Engineer: What surface does this antibody Fv cover on its target, the bacterial ribonuclease P protein component?

Target: MGKLSERLTKKEIDELMREGIKIREKSLTFIYKKKESLKVAFIPVGTKKAVERNRLKRKVREIFLKYQDSFKKIWIAIIIPPFVIKRDNLVISKDFERFLWRLKNEEVDININ

Starting Fv: VH: QVQLQESGPGLVKPSETLSLTCTVSGFISENDLWHWVRQAPGKGLEWLGVITMVGFTSYNTPFTSRLTISVDTSKNQFSLKLSSVTAADTAVYYCARSKSAPADHWGQGTLVTVSS VL: EIVLTQSPDFQSVTPKEKVTITCRASQSVGKLVHWYQQKPDQSPKLLIKHASTLLSGIPSRFSGSGSGTDFTLTINSLEAEDAATYYCQQTQSMQLTFGQGTKLEIK

Co-folded model of the target and the binder:
Amino acid sequence: MGKLSERLTKKEIDELMREGIKIREKSLTFIYKKKESLKVAFIPVGTKKAVERNRLKRKVREIFLKYQDSFKKIWIAIIIPPFVIKRDNLVISKDFERFLWRLKNEEVDININ
Amino acid sequence: QVQLQESGPGLVKPSETLSLTCTVSGFISENDLWHWVRQAPGKGLEWLGVITMVGFTSYNTPFTSRLTISVDTSKNQFSLKLSSVTAADTAVYYCARSKSAPADHWGQGTLVTVSS
Amino acid sequence: EIVLTQSPDFQSVTPKEKVTITCRASQSVGKLVHWYQQKPDQSPKLLIKHASTLLSGIPSRFSGSGSGTDFTLTINSLEAEDAATYYCQQTQSMQLTFGQGTKLEIK
């Protein structure tokens, strides 16, 4: 699988939150913007304890890695609510595949010459 | 250039399972989407479903109880199984590739006849 | 489910004339409509994606237009080799659908 993509900095996350396109799926919310490289942030929300936040990040990151080669020239912030810890991995995967569907229909064919 | 070739039995008995394989060769991206589409004789195109190289599937809703699409990444193949077939399932079956959504490469198609 | 309705179902056409085929969606699909050509005993061939983008190698006499629910495929000067069945397809939904097809024959 190789190394995970580069991490978004705090400044880059702030830009993405202000200017990015928000797509809500059943379990995850994706905020993205076209850029020159792949950068990703995994952002748990509504979870106070650090151990639980790290479990959420790891769970979603491990699923994301299976699709990592499908994302290119994009910055993505992935918003992870607490209930995702109990959600079946296949259900989370569907959110990623739907997100990819939207990107390919909108970004790859419309915005690439 | 990617090439697709359908293979499998051309005759299937009613109530049995139709099973086809698409073999993919040429330039392949891990992000490509692999579709099954069918066409009954004299009729239009009907999309059945899609799979990615990592095994995600989406099926046309009327087929969800009967249809299974699977992938074998070691052989660059993906497969269709359609259970409990009837004469209404007689069609030419195509496999196809898409990068985004519209299919830009198609196999030549294989006729499957459902008959006693 | 998004239903695509093509018009006409069939058309007999004189060479060099202009042909227009329409595709109407049951709900808005933005510009996510694509056109395919299928000649007798052949696989479909993608002509136009995203309503109006002509694929490489497709003759410039083919063009497409539309947005929302109404789309057209135009062949500006029909040639004999254009005798085929034409299908529109929408990809706005992950439940992909095709139109019923429009068959063109040469007079």

Analyst: A mostly helical patch and the adjoining C-terminal loop. All structures and outcomes here are computed predictions, with no binding measurements behind them. H: and L: mark the antibody's heavy and light chains, target residues have no prefix, and numbering is sequential along each chain. Each trial mutates the template, the best design so far.

Engineer: What do L:S93Y and L:M94V do in CDR-L3?

Analyst: They are predicted to impair binding. L:M94 lies against R98 and W101, while L:S93 grazes W101. Valine may lack methionine's reach, but the variant cannot be placed reliably, so its contacts are unknown.

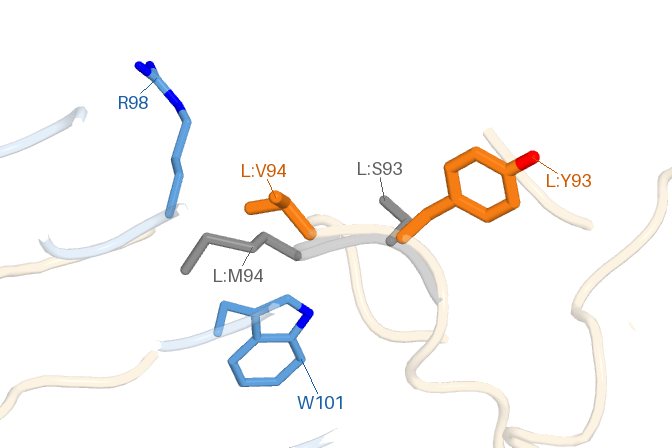
L:M94V and L:S93Y overlaid on the template's pose near R98 and W101, with old side chains gray, new ones orange and target residues blue. The close-ups each come from a single predicted structure, whose polar contacts are dashed; the text counts only contacts that most of the models share.

Engineer: And L:M94G with heavy-chain loop mutations H:F56L, H:S100Y and H:P102L?

Analyst: That ranks worse. Glycine removes the side chain covering R98 and W101, while H:F56's packing against E97 and H:S100's hydrogen bond to D109 are also at risk. No dependable pose shows which matters.

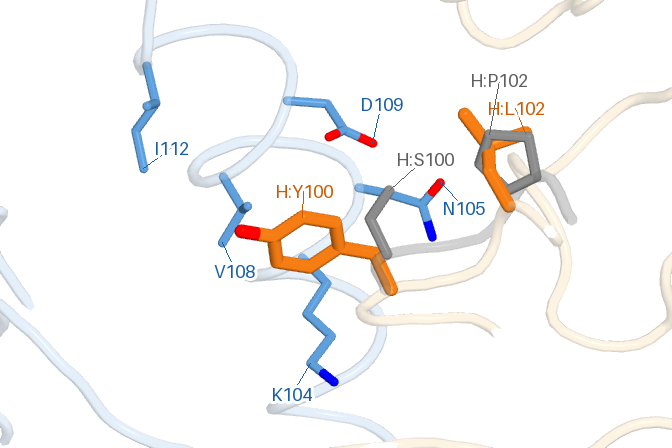
H:S100Y and H:P102L overlaid on the template's pose near K104, N105 and D109.

Engineer: What about H:E30S in CDR-H1 and H:K99V in CDR-H3?

Analyst: The pair is predicted to improve binding and enters the template. H:E30 puts a negative charge beside D69, so neutral serine plausibly relieves repulsion. Both H:K99 and its replacement only brush K104. The pose shifts, giving H:N31 a hydrogen bond to N111 and L:K49 a salt bridge to E107. Neither mutation can take sole credit.

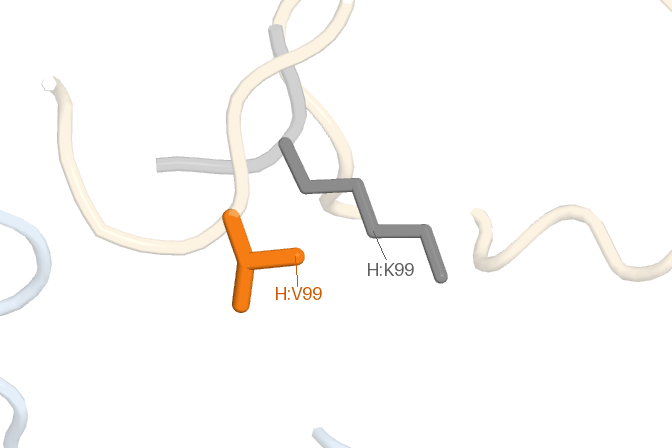
The H:K99V site.

Engineer: How about H:S30G, H:V99I, H:S100R and L:S93G?

Analyst: They are predicted to destabilize the complex severely. H:S100 in CDR-H3 now hydrogen-bonds to E107. Arginine complements that charge but may be too long, though its placement is uncertain.

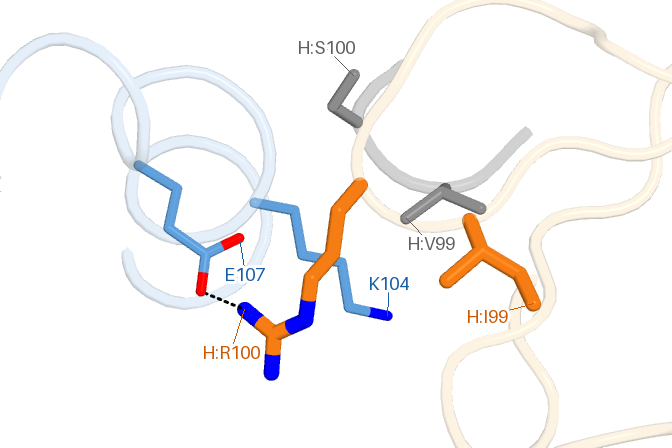
H:S100R and H:V99I with K104 and E107.

Engineer: And H:S30D, H:S98G, L:Q92V and L:M94P?

Analyst: This trial ranks worse. Its geometry is unresolved, but aspartate could restore repulsion with D69, and proline could sacrifice L:M94's packing across E97, R98 and W101.

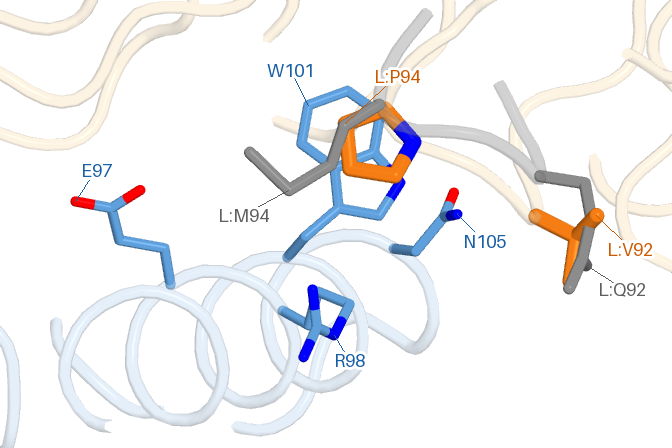
L:M94P and L:Q92V with E97, R98, W101 and N105.

Engineer: What follows from H:F27S in CDR-H1 and L:L96E in CDR-L3?

Analyst: They are predicted to diminish binding sharply. H:F27 has no consistent target contact, whereas L:L96 rests against W101. No clear pose emerges, but burying a charge against that ring would probably be costly.

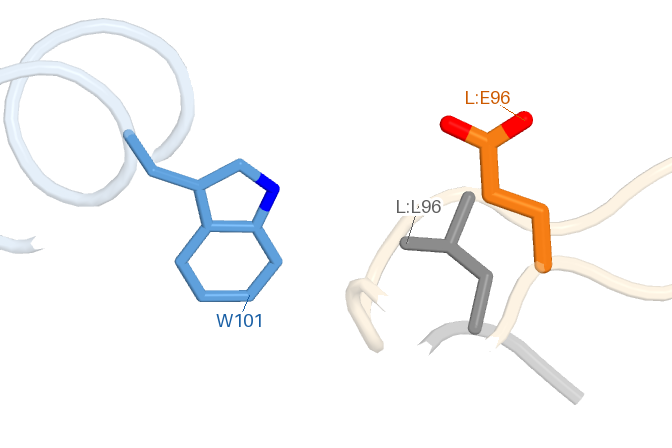
L:L96E beside W101.

Engineer: And L:L96F, with H:S29H in CDR-H1?

Analyst: That also ranks far worse. H:S29 has no regular target partner. Phenylalanine stays hydrophobic but may crowd W101, an inference without a trustworthy structure behind it.

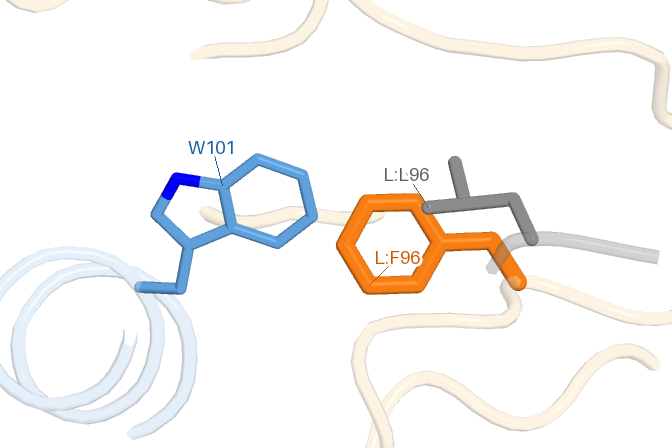
L:L96F beside W101.

Engineer: What about H:S29W, H:N31S, H:F56I and H:S100H, across the heavy-chain CDRs?

Analyst: Together they are predicted to impair binding. In the template, H:N31 hydrogen-bonds to K104 and N111, H:F56 lies against Y67 and E97, and H:S100 bonds to E107. Any of these could suffer; the new contacts are undetermined.

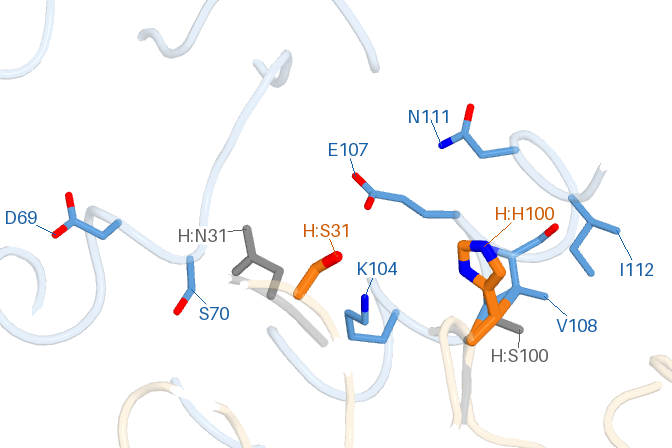
H:N31S and H:S100H with K104, E107 and N111.

Engineer: How do H:L33W in CDR-H1 and L:T91I in CDR-L3 fare?

Analyst: They rank far worse. H:L33 touches W101, and L:T91 hydrogen-bonds to N105, with backbone bonds to both W101 and N105. The variant's pose is unclear, but tryptophan may not fit, and isoleucine lacks threonine's hydroxyl.

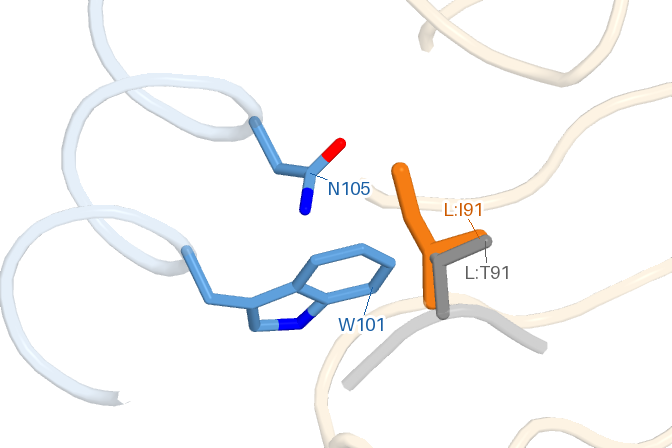
L:T91I with W101 and N105.

Engineer: And H:S100Y with the framework mutation L:K49A?

Analyst: These are predicted to destabilize the complex greatly. Both original residues hold E107. Alanine cannot form lysine's salt bridge, and tyrosine may overfill serine's space, though no reliable pose confirms that.

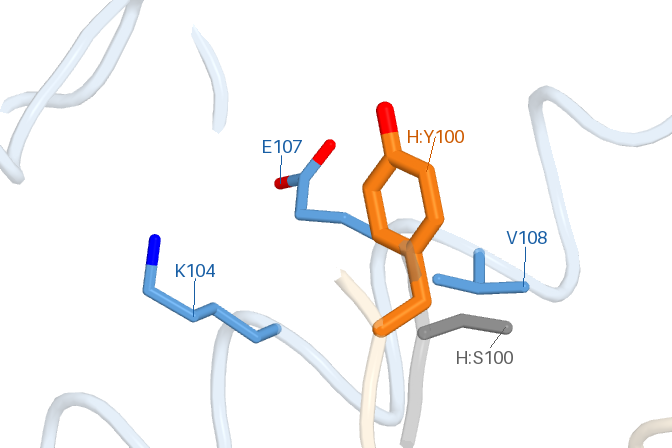
H:S100Y with K104, E107 and V108.

Engineer: What of H:F56K, H:S100T, L:L32Q and L:M94L?

Analyst: The set ranks far worse. Polar residues replace H:F56 against Y67 and E97, and CDR-L1's L:L32 against N105. Lost hydrophobic packing is plausible, but the partners of E107 and W101 change too, and the resulting arrangement is uncertain.

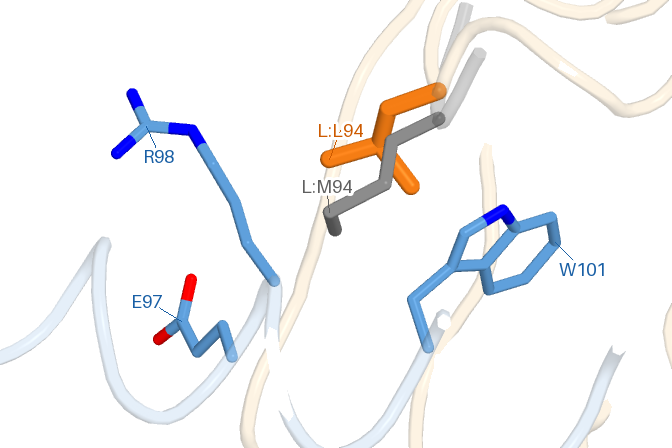
L:M94L overlaid on the template's pose near E97, R98 and W101.

Engineer: What do H:A101I in CDR-H3 and L:S93G in CDR-L3 do?

Analyst: They are predicted to boost binding, and both are carried forward. H:A101 contacts only W101, whereas isoleucine also reaches K104 and N105, perhaps filling spare room along the helix. L:G93, like the serine, just skims W101. Meanwhile H:S30 and H:N31 gain hydrogen bonds to the backbones of D69 and S70 respectively, and H:N31 releases N111.

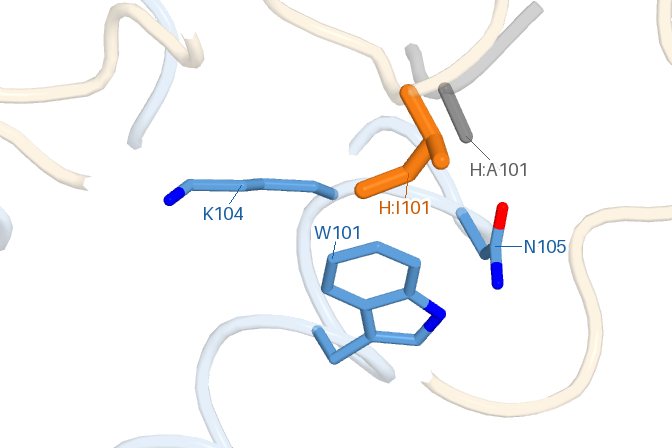
H:A101I with W101, K104 and N105.

Engineer: And H:S29V, H:F56N, H:V99R and L:Q92N?

Analyst: They are predicted to impair binding heavily. H:N56 trades packing for a hydrogen bond to E97, and H:R99 gains a backbone bond to K104. However, the pose shifts, the D69 and S70 backbone bonds disappear, and H:V29 and L:N92 lack their predecessors' faint contacts. The new bonds apparently cannot offset the losses.

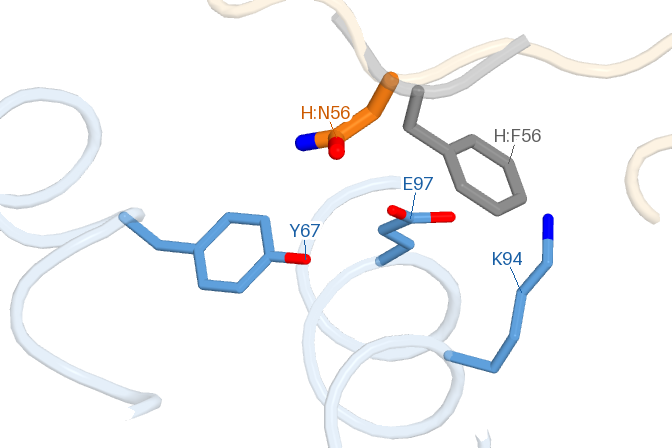
H:F56N with Y67, K94 and E97.

Engineer: How about H:F27T with L:M94Q?

Analyst: That pair ranks far worse. Glutamine keeps the W101 contact but loses E97 and R98, suggesting that this spot needs hydrophobicity as well as length. Threonine gives up H:F27's slight contact with I112 and N113. The bonds from H:N31 to S70's backbone and from L:T91 to W101 also go.

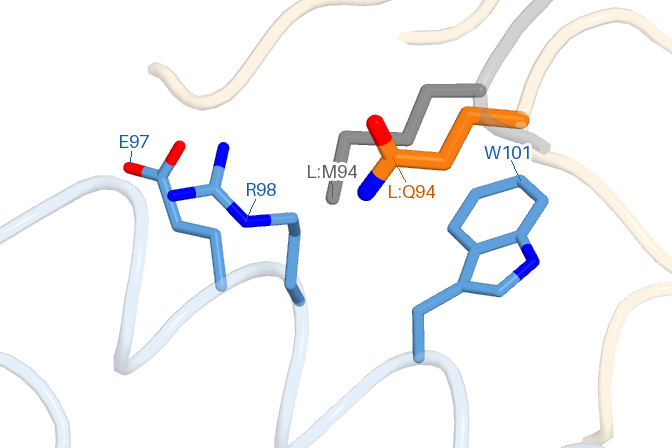
L:M94Q with E97, R98 and W101.

Engineer: What happens with H:I101P, H:P102N, L:V33L and L:L96V?

Analyst: The combination is predicted to stabilize the complex and becomes the template. Proline still meets W101, K104 and N105, and the smaller L:V96 still meets W101. Neither H:N102 in CDR-H3 nor L:L33 in CDR-L1 consistently touches the target. W101 gains packing from H:L33 and a backbone hydrogen bond from L:G93, so the loops may close around it more snugly.

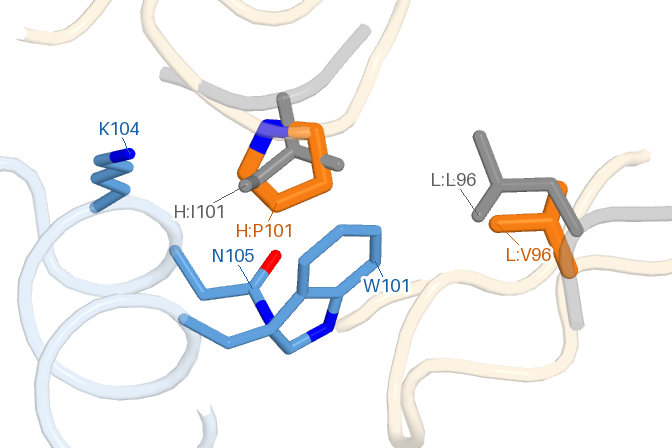
H:I101P and L:L96V with W101, K104 and N105.

Engineer: And H:T52D, H:P101A, H:N102Y and L:V96P?

Analyst: They are predicted to diminish binding greatly. H:T52 in CDR-H2 hydrogen-bonds to E97, which aspartate would probably repel. Replacing H:P101 and L:V96 may also loosen the packing around W101, although the variant has no convincing pose.

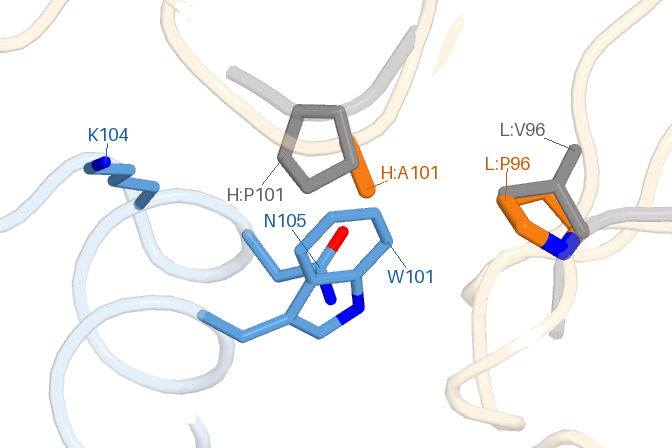
H:P101A and L:V96P overlaid on the template's pose near W101, K104 and N105.

Engineer: What about H:V54I, H:S100Y, L:T91N and L:V96L?

Analyst: This ranks far worse. Every side chain grows: H:V54 in CDR-H2 against Y67, H:S100 near K104 and E107, L:T91 at N105 and L:V96 at W101. Crowding is possible, but earlier templates accommodate L:L96, and without a settled pose the cause stays open.

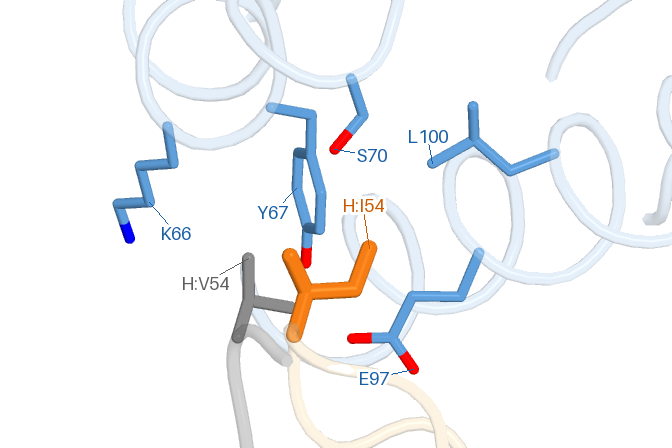
H:V54I with K66, Y67, S70, E97 and L100.

Engineer: Which design comes out best?

Analyst: The one carrying H:E30S, H:K99V, H:A101P, H:P102N, L:V33L, L:S93G and L:L96V. It ranks far better than the start, with moderate confidence in its predicted interface.

Its sequence: VH: QVQLQESGPGLVKPSETLSLTCTVSGFISSNDLWHWVRQAPGKGLEWLGVITMVGFTSYNTPFTSRLTISVDTSKNQFSLKLSSVTAADTAVYYCARSVSPNADHWGQGTLVTVSS VL: EIVLTQSPDFQSVTPKEKVTITCRASQSVGKLLHWYQQKPDQSPKLLIKHASTLLSGIPSRFSGSGSGTDFTLTINSLEAEDAATYYCQQTQGMQVTFGQGTKLEIK

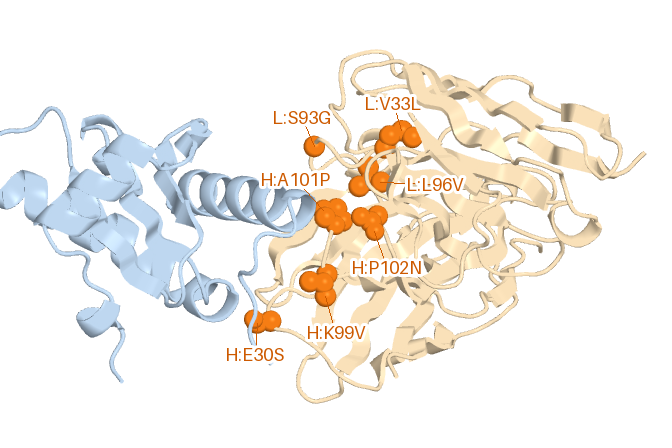
The final complex, with the target pale blue, the binder pale orange and side chains that differ from the start as orange spheres.

Engineer: So what does this target want from a binder?

Analyst: The predictions favor a close hydrophobic fit around W101, supplied by H:L33, compact H:P101 and L:V96, and a long L:M94 that also spans E97 and R98. Alongside it, they favor H:V54 against Y67 and aromatic H:F56 against K94 and E97. Small, neutral polar residues provide hydrogen bonds: H:S30 and H:N31 at D69 and S70, H:T52 at E97, and L:T91 at N105. L:G93 offers its backbone to W101, and positive L:K49 pairs with E107.

They disfavor acids near D69, E97 or W101, bulky residues at H:100, an aromatic ring at L:96, and shorter or polar replacements for L:M94 and H:F56. Because every trial combines mutations, each of these preferences remains an inference.